# Substitutions in a minibinder against ribosomal protein L5

The target was 50S ribosomal protein L5: MSLHGGTWRVHSSAVDDIELITEALTWLAGEDSVIDVKSGKSALGAPQMTLVARLSRKDALKSLGRISIGSLGRLLEEGLDARIDDEKVLHLRISISELVRGNARLCENDGDPVVKGRFKLEAYPGDDVVALATNLICELRG

The starting design was a 92-residue minibinder: GSRERTVQLAPGVELRLRSELLDAEERHYLVYAEFYLPVEVRGRERTYRAGFRIERGGDETRMSPSVFADESDPVVRRAREEAIAFFREVVR

Predicted starting complex, target first:
Amino acid sequence: MSLHGGTWRVHSSAVDDIELITEALTWLAGEDSVIDVKSGKSALGAPQMTLVARLSRKDALKSLGRISIGSLGRLLEEGLDARIDDEKVLHLRISISELVRGNARLCENDGDPVVKGRFKLEAYPGDDVVALATNLICELRG
Amino acid sequence: GSRERTVQLAPGVELRLRSELLDAEERHYLVYAEFYLPVEVRGRERTYRAGFRIERGGDETRMSPSVFADESDPVVRRAREEAIAFFREVVR
Repeated sequence: MSLHGGTWRVHSSAVDDIELITEALTWLAGEDSVIDVKSGKSALGAPQMTLVARLSRKDALKSLGRISIGSLGRLLEEGLDARIDDEKVLHLRISISELVRGNARLCENDGDPVVKGRFKLEAYPGDDVVALATNLICELRG
Repeated sequence: GSRERTVQLAPGVELRLRSELLDAEERHYLVYAEFYLPVEVRGRERTYRAGFRIERGGDETRMSPSVFADESDPVVRRAREEAIAFFREVVR
């Protein structure tokens, strides 16, 4: 079971320390990752920046392995069914406040700022995608 | 138009407040409240910017803390109160 790759995405405003967020995203994605930065607007029209790290297959696996043991365990305990969409993309939400402090932990609160992950799962027709993803998370946890 | 103000939150901790008018006809206002805090990252203490953003668009107002604006810290809570007070002056 493998990944086709993935992305991590985060929004940053003028009150955030964008250098710190960039450092945190680079640590999560890998030191060789490229961070694309785009200007954009919030829902109410305020200027903000969107940072995207795009990851190769190998880097995506390493990045998922940086998620804390407790969070990986929680993914297994809750099950991955609700986090995988019809396009075979695994969706993850990492607490940005914990990430900037050096901890890659899942965030479940809708209102909290997050780094959003999208990881395309490599699966053939007929595969049980949820079972394949579950095995992947088990291996990453160790 | 923009406005600015500086407030001492504590000895050595300065809050900078500023406003921007994004759209005069739609009355879109933006307030930034910024200050610096020591934060420990992977065993190292560094000073990082923290703050609050208050957005007003139409009838909707939203306040967004930065990643370091931990409301358990009394300095952060005071910064929040000052940001709200400044915002109310700006939109009056």

The site comprised a target loop from Ser13 to Asp17, a hairpin from Ser42 to Pro47, and helices bearing Leu20, Glu23, Ile96, Val100 and Arg101. Binder Tyr32, Arg49, Arg53 and Ser66 met the loop; Leu22, Leu30, Glu55 and Glu60 the hairpin; and Arg46, Tyr48, Val67 and Phe68 the helices. All structures and effects on binding were computed from a model of the interface, not measured. Each variant was compared with its parent, the best design up to that point.

## Ala33Tyr/Glu55Phe

The first variant, Ala33Tyr/Glu55Phe, was predicted to worsen binding. Binder Glu55 had hydrogen-bonded to target Ser42 and rested against Leu44 and Ala46, whereas binder Ala33 only grazed target Val15. Phenylalanine cannot form that bond, but the variant could not be placed reliably, and either substitution might have been responsible.

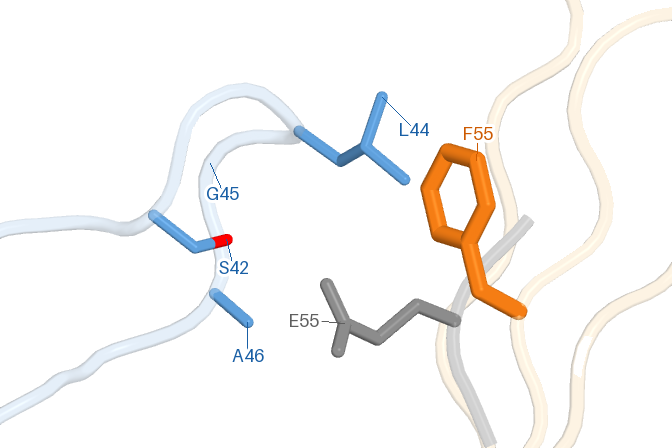
Glu55Phe, with the old side chain gray, the new one orange, and target Ser42, Leu44, Gly45 and Ala46 blue. Each close-up shows one of several predicted models, with close polar atoms joined by dashes; the text counts only contacts that most of the models share.

## Val41Ser

When Val41Ser was introduced, the parent was matched in predicted binding. Valine had lain at the fringe of target Val100 and Arg101, and the serine hydrogen-bonded to the Val100 backbone. Binder Arg49 gained a backbone bond to target Asp17, but binder Phe68 left target Arg101, perhaps offsetting the gains. The parent was retained.

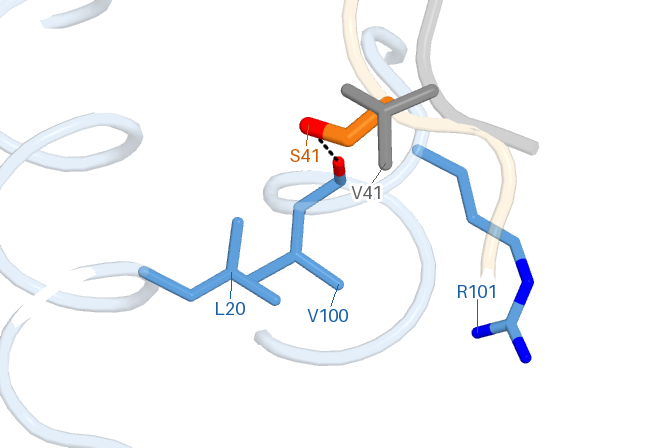
Val41Ser beside target Leu20, Val100 and Arg101.

## Leu30Tyr/Arg49His

Carrying Leu30Tyr/Arg49His, the binder was impaired in modelled binding. Its Leu30 had contacted target Ala46, and its Arg49 had hydrogen-bonded to the target backbone at Ala14 and Asp16. Histidine may have been too short or tyrosine too bulky, but no dependable arrangement emerged to distinguish these explanations.

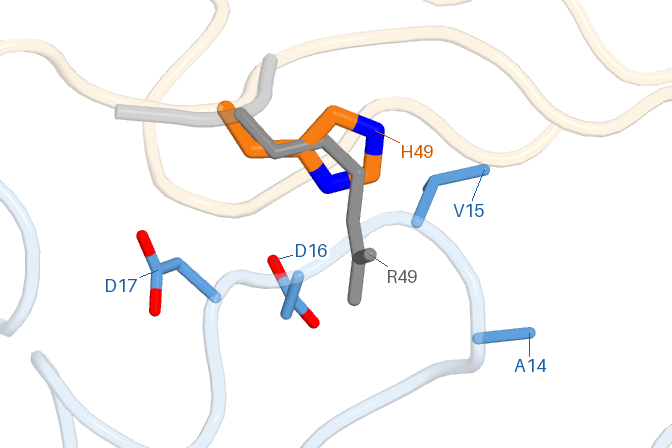
Arg49His beside target Ala14 to Asp17.

## Phe52Gly/Arg62Glu

The computed outcome for Phe52Gly/Arg62Glu was a loss. Binder Phe52 had only brushed target Val15, and binder Arg62 target Ala43 and Leu44, so the contacts explained little. The variant's position was uncertain; glycine may have destabilized its strand.

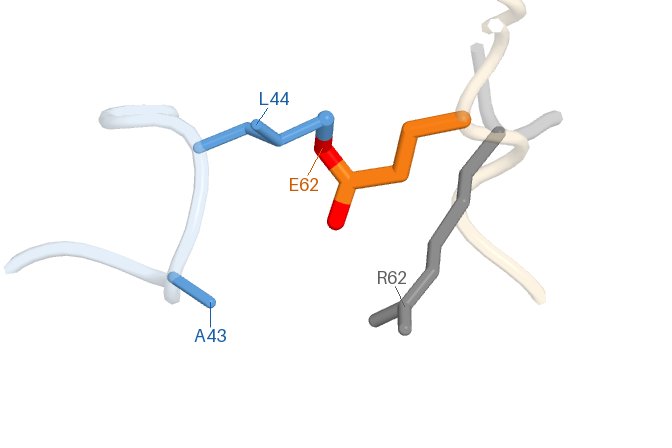
Arg62Glu near target Ala43 and Leu44.

## His28Val/Ala33Lys

As a variant of the parent, His28Val/Ala33Lys was a weaker predicted binder. Binder His28 had made no persistent contact, Ala33 had scarcely reached target Val15, and the new complex was poorly defined. Both larger residues tried at position 33 accompanied losses, suggesting limited room, although neither was tested alone.

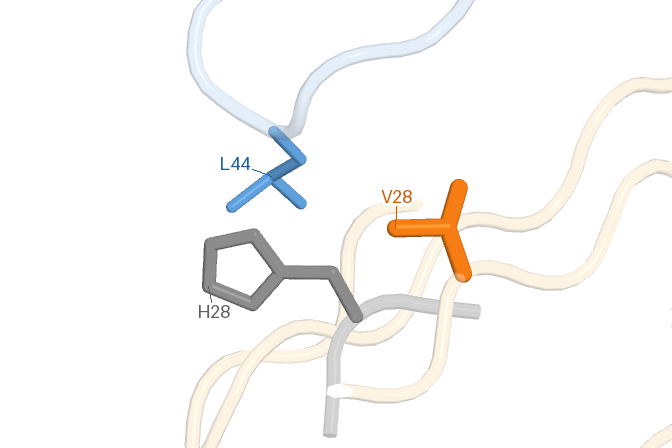
His28Val near target Leu44.

## Arg49Lys

The effect of Arg49Lys was to raise predicted affinity, and this variant became the parent. Lysine kept the hydrogen bond to the target's Ala14 backbone, gave up the one to Asp16, and settled against Val15, while binder Tyr48 left target Asp17. Its slender aliphatic chain may have suited the hydrophobic valine better than the broad guanidinium group did.

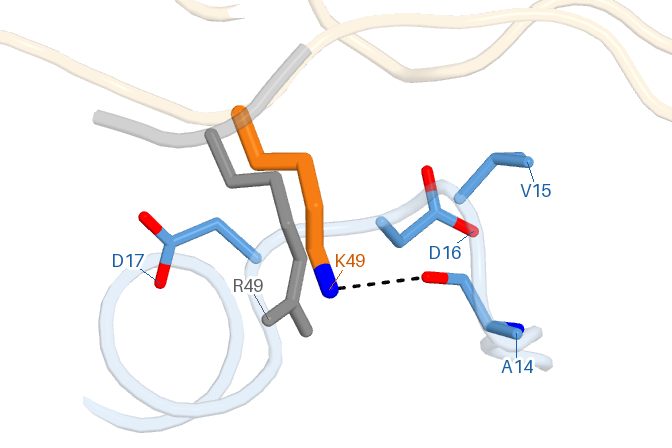
Arg49Lys beside target Ala14 to Asp17.

## Tyr32Val/Glu55His

Next came Tyr32Val/Glu55His, which was predicted to worsen binding greatly. The tyrosine had covered target Ala14 and Val15, whereas valine hardly reached Val15. Histidine retained target Leu44 but lost Ala46 and the Ser42 hydrogen bond. Binder Leu30, Arg53 and Glu60 also lost hairpin contacts, suggesting that this side of the interface had loosened.

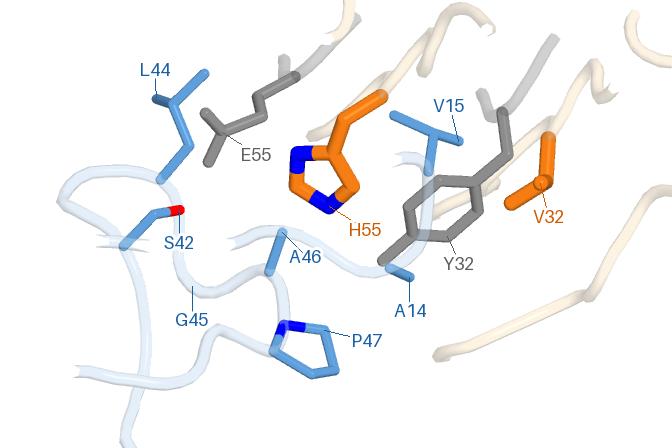
Tyr32Val/Glu55His with target Ala14, Val15, Ser42, Leu44 and Ala46.

## Ala50Phe

With Ala50Phe in place, the parent was about equalled in computed binding, and it was retained. Both side chains only skirted target Val15, so the ring apparently added little useful surface. Elsewhere, binder Tyr48 regained target Asp17, and binder Val67 exchanged target Ser97 for Pro113.

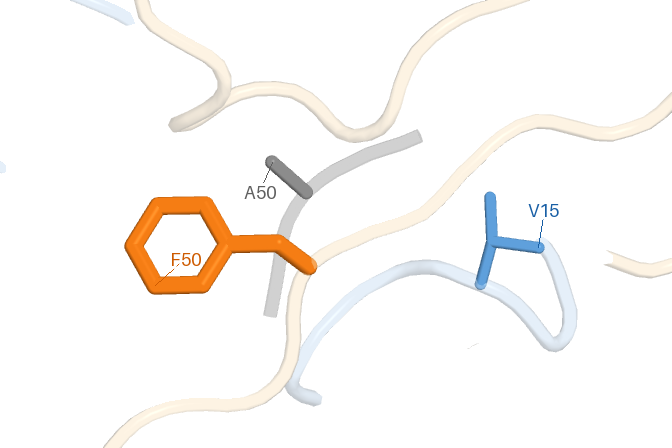
Ala50Phe near target Val15.

## Ser66Lys

Bearing Ser66Lys, the binder was severely impaired in predicted binding. The small loop serine had nestled against target Val15 and Asp16. No reliable complex was obtained with lysine, which probably required too much room despite the nearby negative charge.

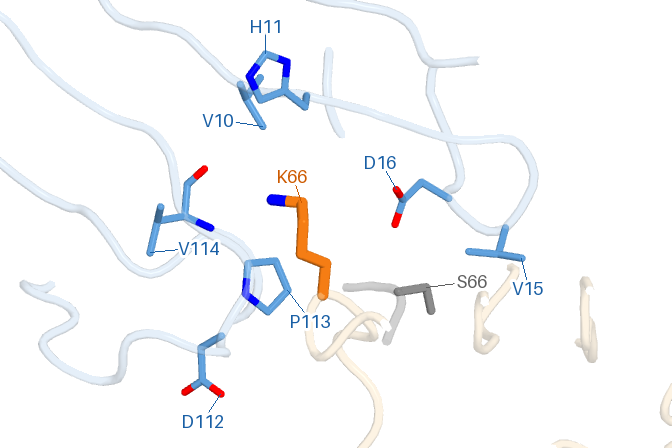
Ser66Lys laid onto the parent's pose, with target residues including Val15, Asp16, Asp112 and Pro113.

## Tyr32Ile/Glu60Ile

Relative to the parent, Tyr32Ile/Glu60Ile gave a predicted loss. Binder Ile32 held target Val15 but not Ala14, and binder Ile60 lost the glutamate's contact with target Leu44. The branched side chains may have lacked reach, and a new contact between binder Leu22 and target Ala46 did not compensate.

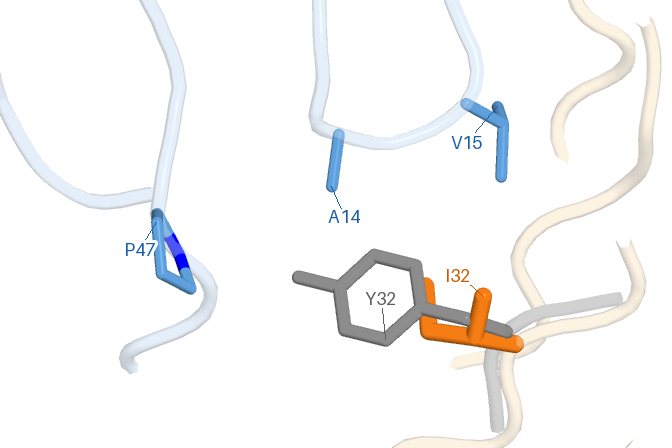
Tyr32Ile with target Ala14, Val15 and Pro47.

## Leu30Arg

The Leu30Arg variant was modelled as a weaker binder than the parent. Arginine preserved the contact with target Ala46 and added a hydrogen bond to the Gly45 backbone. However, binder Glu55 lost its bond to target Ser42, and binder Tyr32 and Arg53 parted from target Val15 and Ser13, respectively. Accommodating the long, charged residue apparently cost more than it returned.

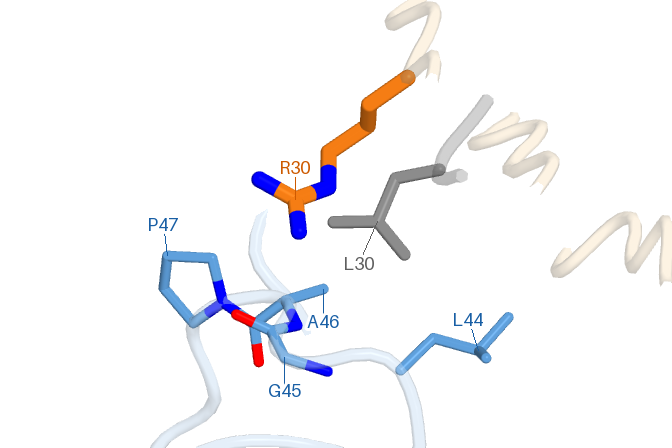
Leu30Arg beside target Leu44 to Pro47.

## Glu55Asn/Glu60Ile

What Glu55Asn/Glu60Ile did was to lower expected affinity sharply. Both glutamates had lain against target Leu44, and the variant had no well-defined placement. The shorter asparagine might not have reached target Ser42, although its effect was not isolated.

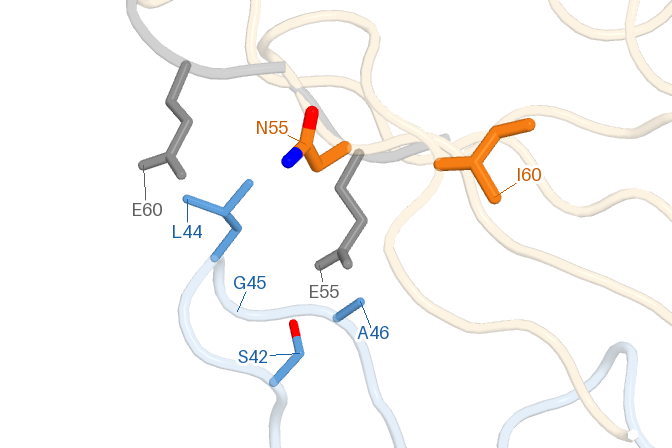
Glu55Asn/Glu60Ile laid onto the parent's pose, with target Ser42, Leu44, Gly45 and Ala46.

## Glu55Lys

Glu55Lys, considered alone, greatly worsened predicted binding. The carboxylate could accept a hydrogen bond from the hydroxyl of target Ser42, which an ammonium group cannot do. Although the new contacts could not be determined, this single substitution tied a large loss directly to position 55.

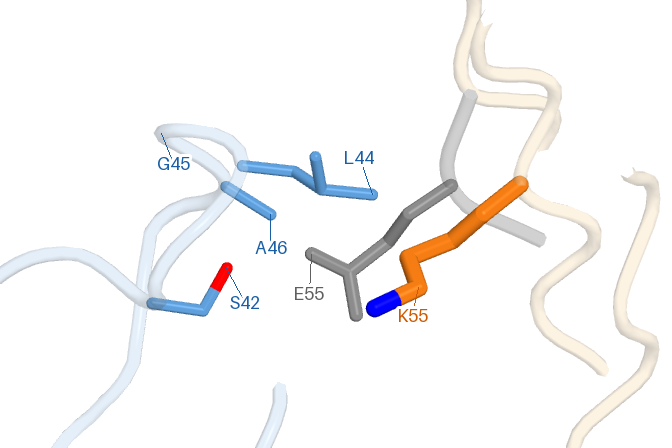
Glu55Lys with target Ser42, Leu44, Gly45 and Ala46.

## Tyr48Arg/Arg53Leu

Once Tyr48Arg/Arg53Leu was introduced, the parent was outperformed in predicted binding, and both substitutions were carried forward. Binder position 53 moved from target Ser13 and Ala46 to Val15, a natural partner for leucine. Binder Arg48 gave up the tyrosine's contact with target Leu20 and approached the like-charged target Arg101. Binder Lys49 exchanged its bond to target Ala14 for contact with Asp17. The hydrophobic gain plausibly outweighed the repulsion, but neither substitution was tested separately.

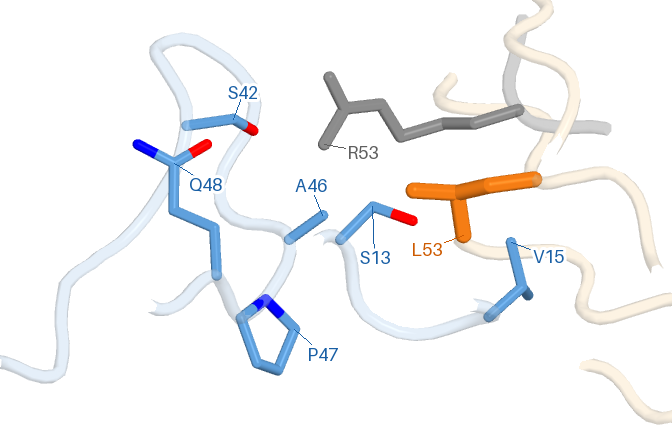
Arg53Leu with target residues including Ser13, Val15 and Ala46.

## Leu53Phe/Arg62Lys

With Leu53Phe/Arg62Lys, the binder fell below its new parent in modelled binding. Phenylalanine reached target Ala14 and Ala46 as well as Val15, while lysine lost the arginine's marginal contact with target Leu44. Binder Arg42 gained target Gly102, but binder Glu60 left target Leu44. Wider contact at position 53 may therefore have come at the hairpin's expense.

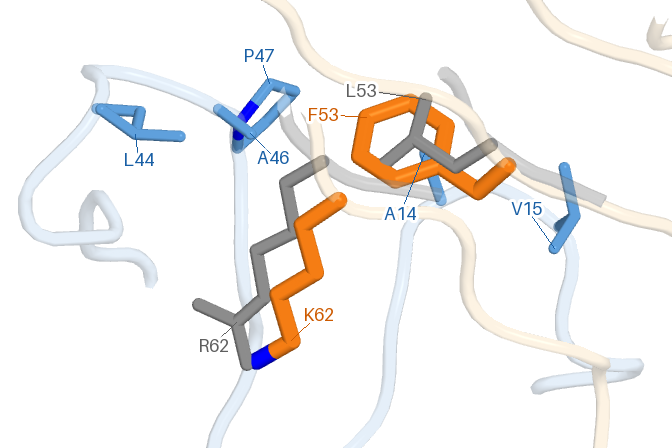
Leu53Phe/Arg62Lys with target Ala14, Val15, Leu44, Ala46 and Pro47.

## Arg46Thr/Glu55Lys

The predicted result of Arg46Thr/Glu55Lys was a large loss. Threonine abolished the salt bridge to target Glu23. Lysine stayed against target Leu44 and bonded to its backbone, but forfeited Ser42 and Ala46, consistent with the earlier loss from Glu55Lys alone. A new salt bridge between binder Arg48 and target Asp17 did not rescue the variant.

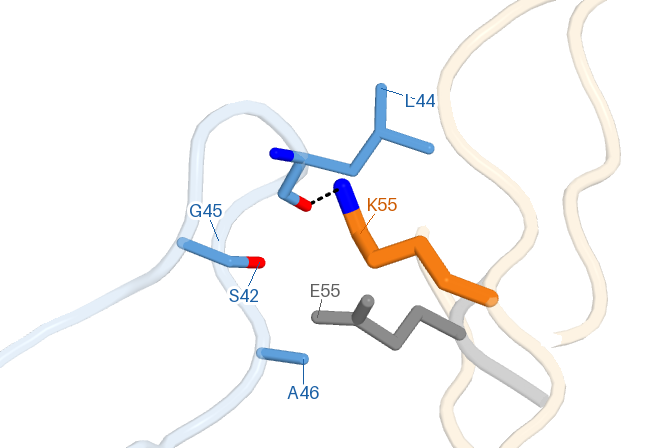
Glu55Lys beside target Ser42, Leu44, Gly45 and Ala46.

## Ser64Thr/Phe68Leu

As a variant of the parent, Ser64Thr/Phe68Leu was a stronger predicted binder, and it was adopted. Threonine lightly touched target Ser13 and Val15, where serine had made no lasting contact. Leucine kept target Leu20 but released Asp17 and Val100. Binder Arg48 left target Arg101 and formed a salt bridge with Asp17, while binder Val41 met target Arg101. The smaller leucine may have made room for this charge pairing, although the two substitutions were not separated.

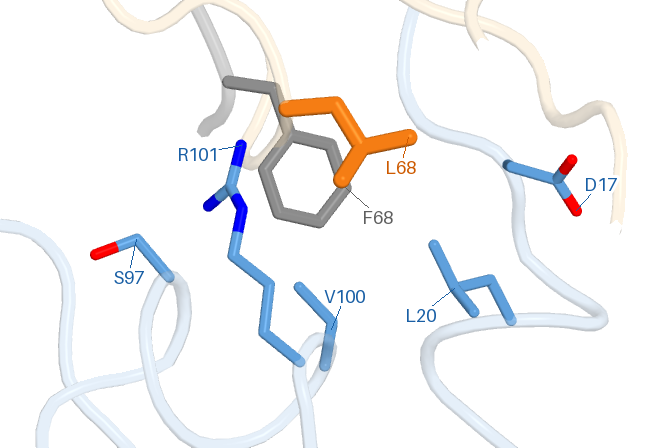
Phe68Leu with target Asp17, Leu20, Ser97, Val100 and Arg101.

## Arg49Lys/Tyr48Arg/Arg53Leu/Ser64Thr/Phe68Leu

The best design combined these substitutions and was predicted to bind far better than the start, with a well-defined interface: GSRERTVQLAPGVELRLRSELLDAEERHYLVYAEFYLPVEVRGRERTRKAGFLIERGGDETRMTPSVLADESDPVVRRAREEAIAFFREVVR

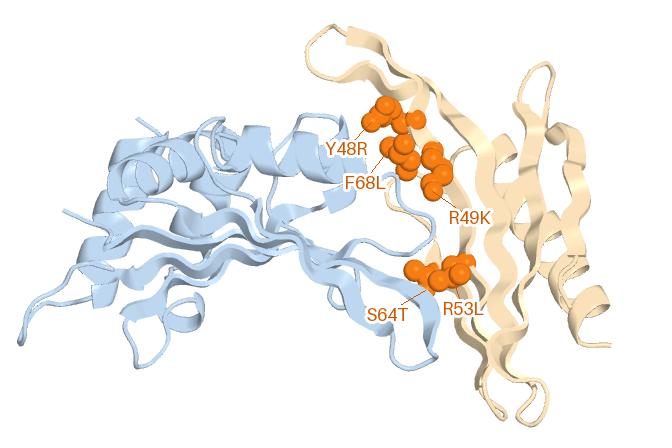
The final complex, with the target pale blue, the binder pale orange, and side chains differing from the start as orange spheres.

The predictions favored a binder that surrounded target Val15 with nonpolar surface from Tyr32, Leu53 and the aliphatic part of Lys49, alongside a small Ser66. Binder Val67 added a backbone hydrogen bond to target Asp16 and hydrophobic contact with Ile21, Ile96 and Val100. At the hairpin, they favored binder Glu55 bonded to target Ser42, supported by binder Leu30 and Glu60 against target Ala46 and Leu44. Arginines at binder positions 46 and 48 complemented target Glu23, Asp17 and Glu19, with binder Leu68 against target Leu20.

The predictions disfavored every variant that replaced binder Glu55, as well as lysine at 66 and arginine at 30. Less certainly, because the substitutions were paired, they disfavored shortening Tyr32 or enlarging Ala33 or Leu53. Added bonds or bulk brought no predicted benefit where established hairpin contacts were lost.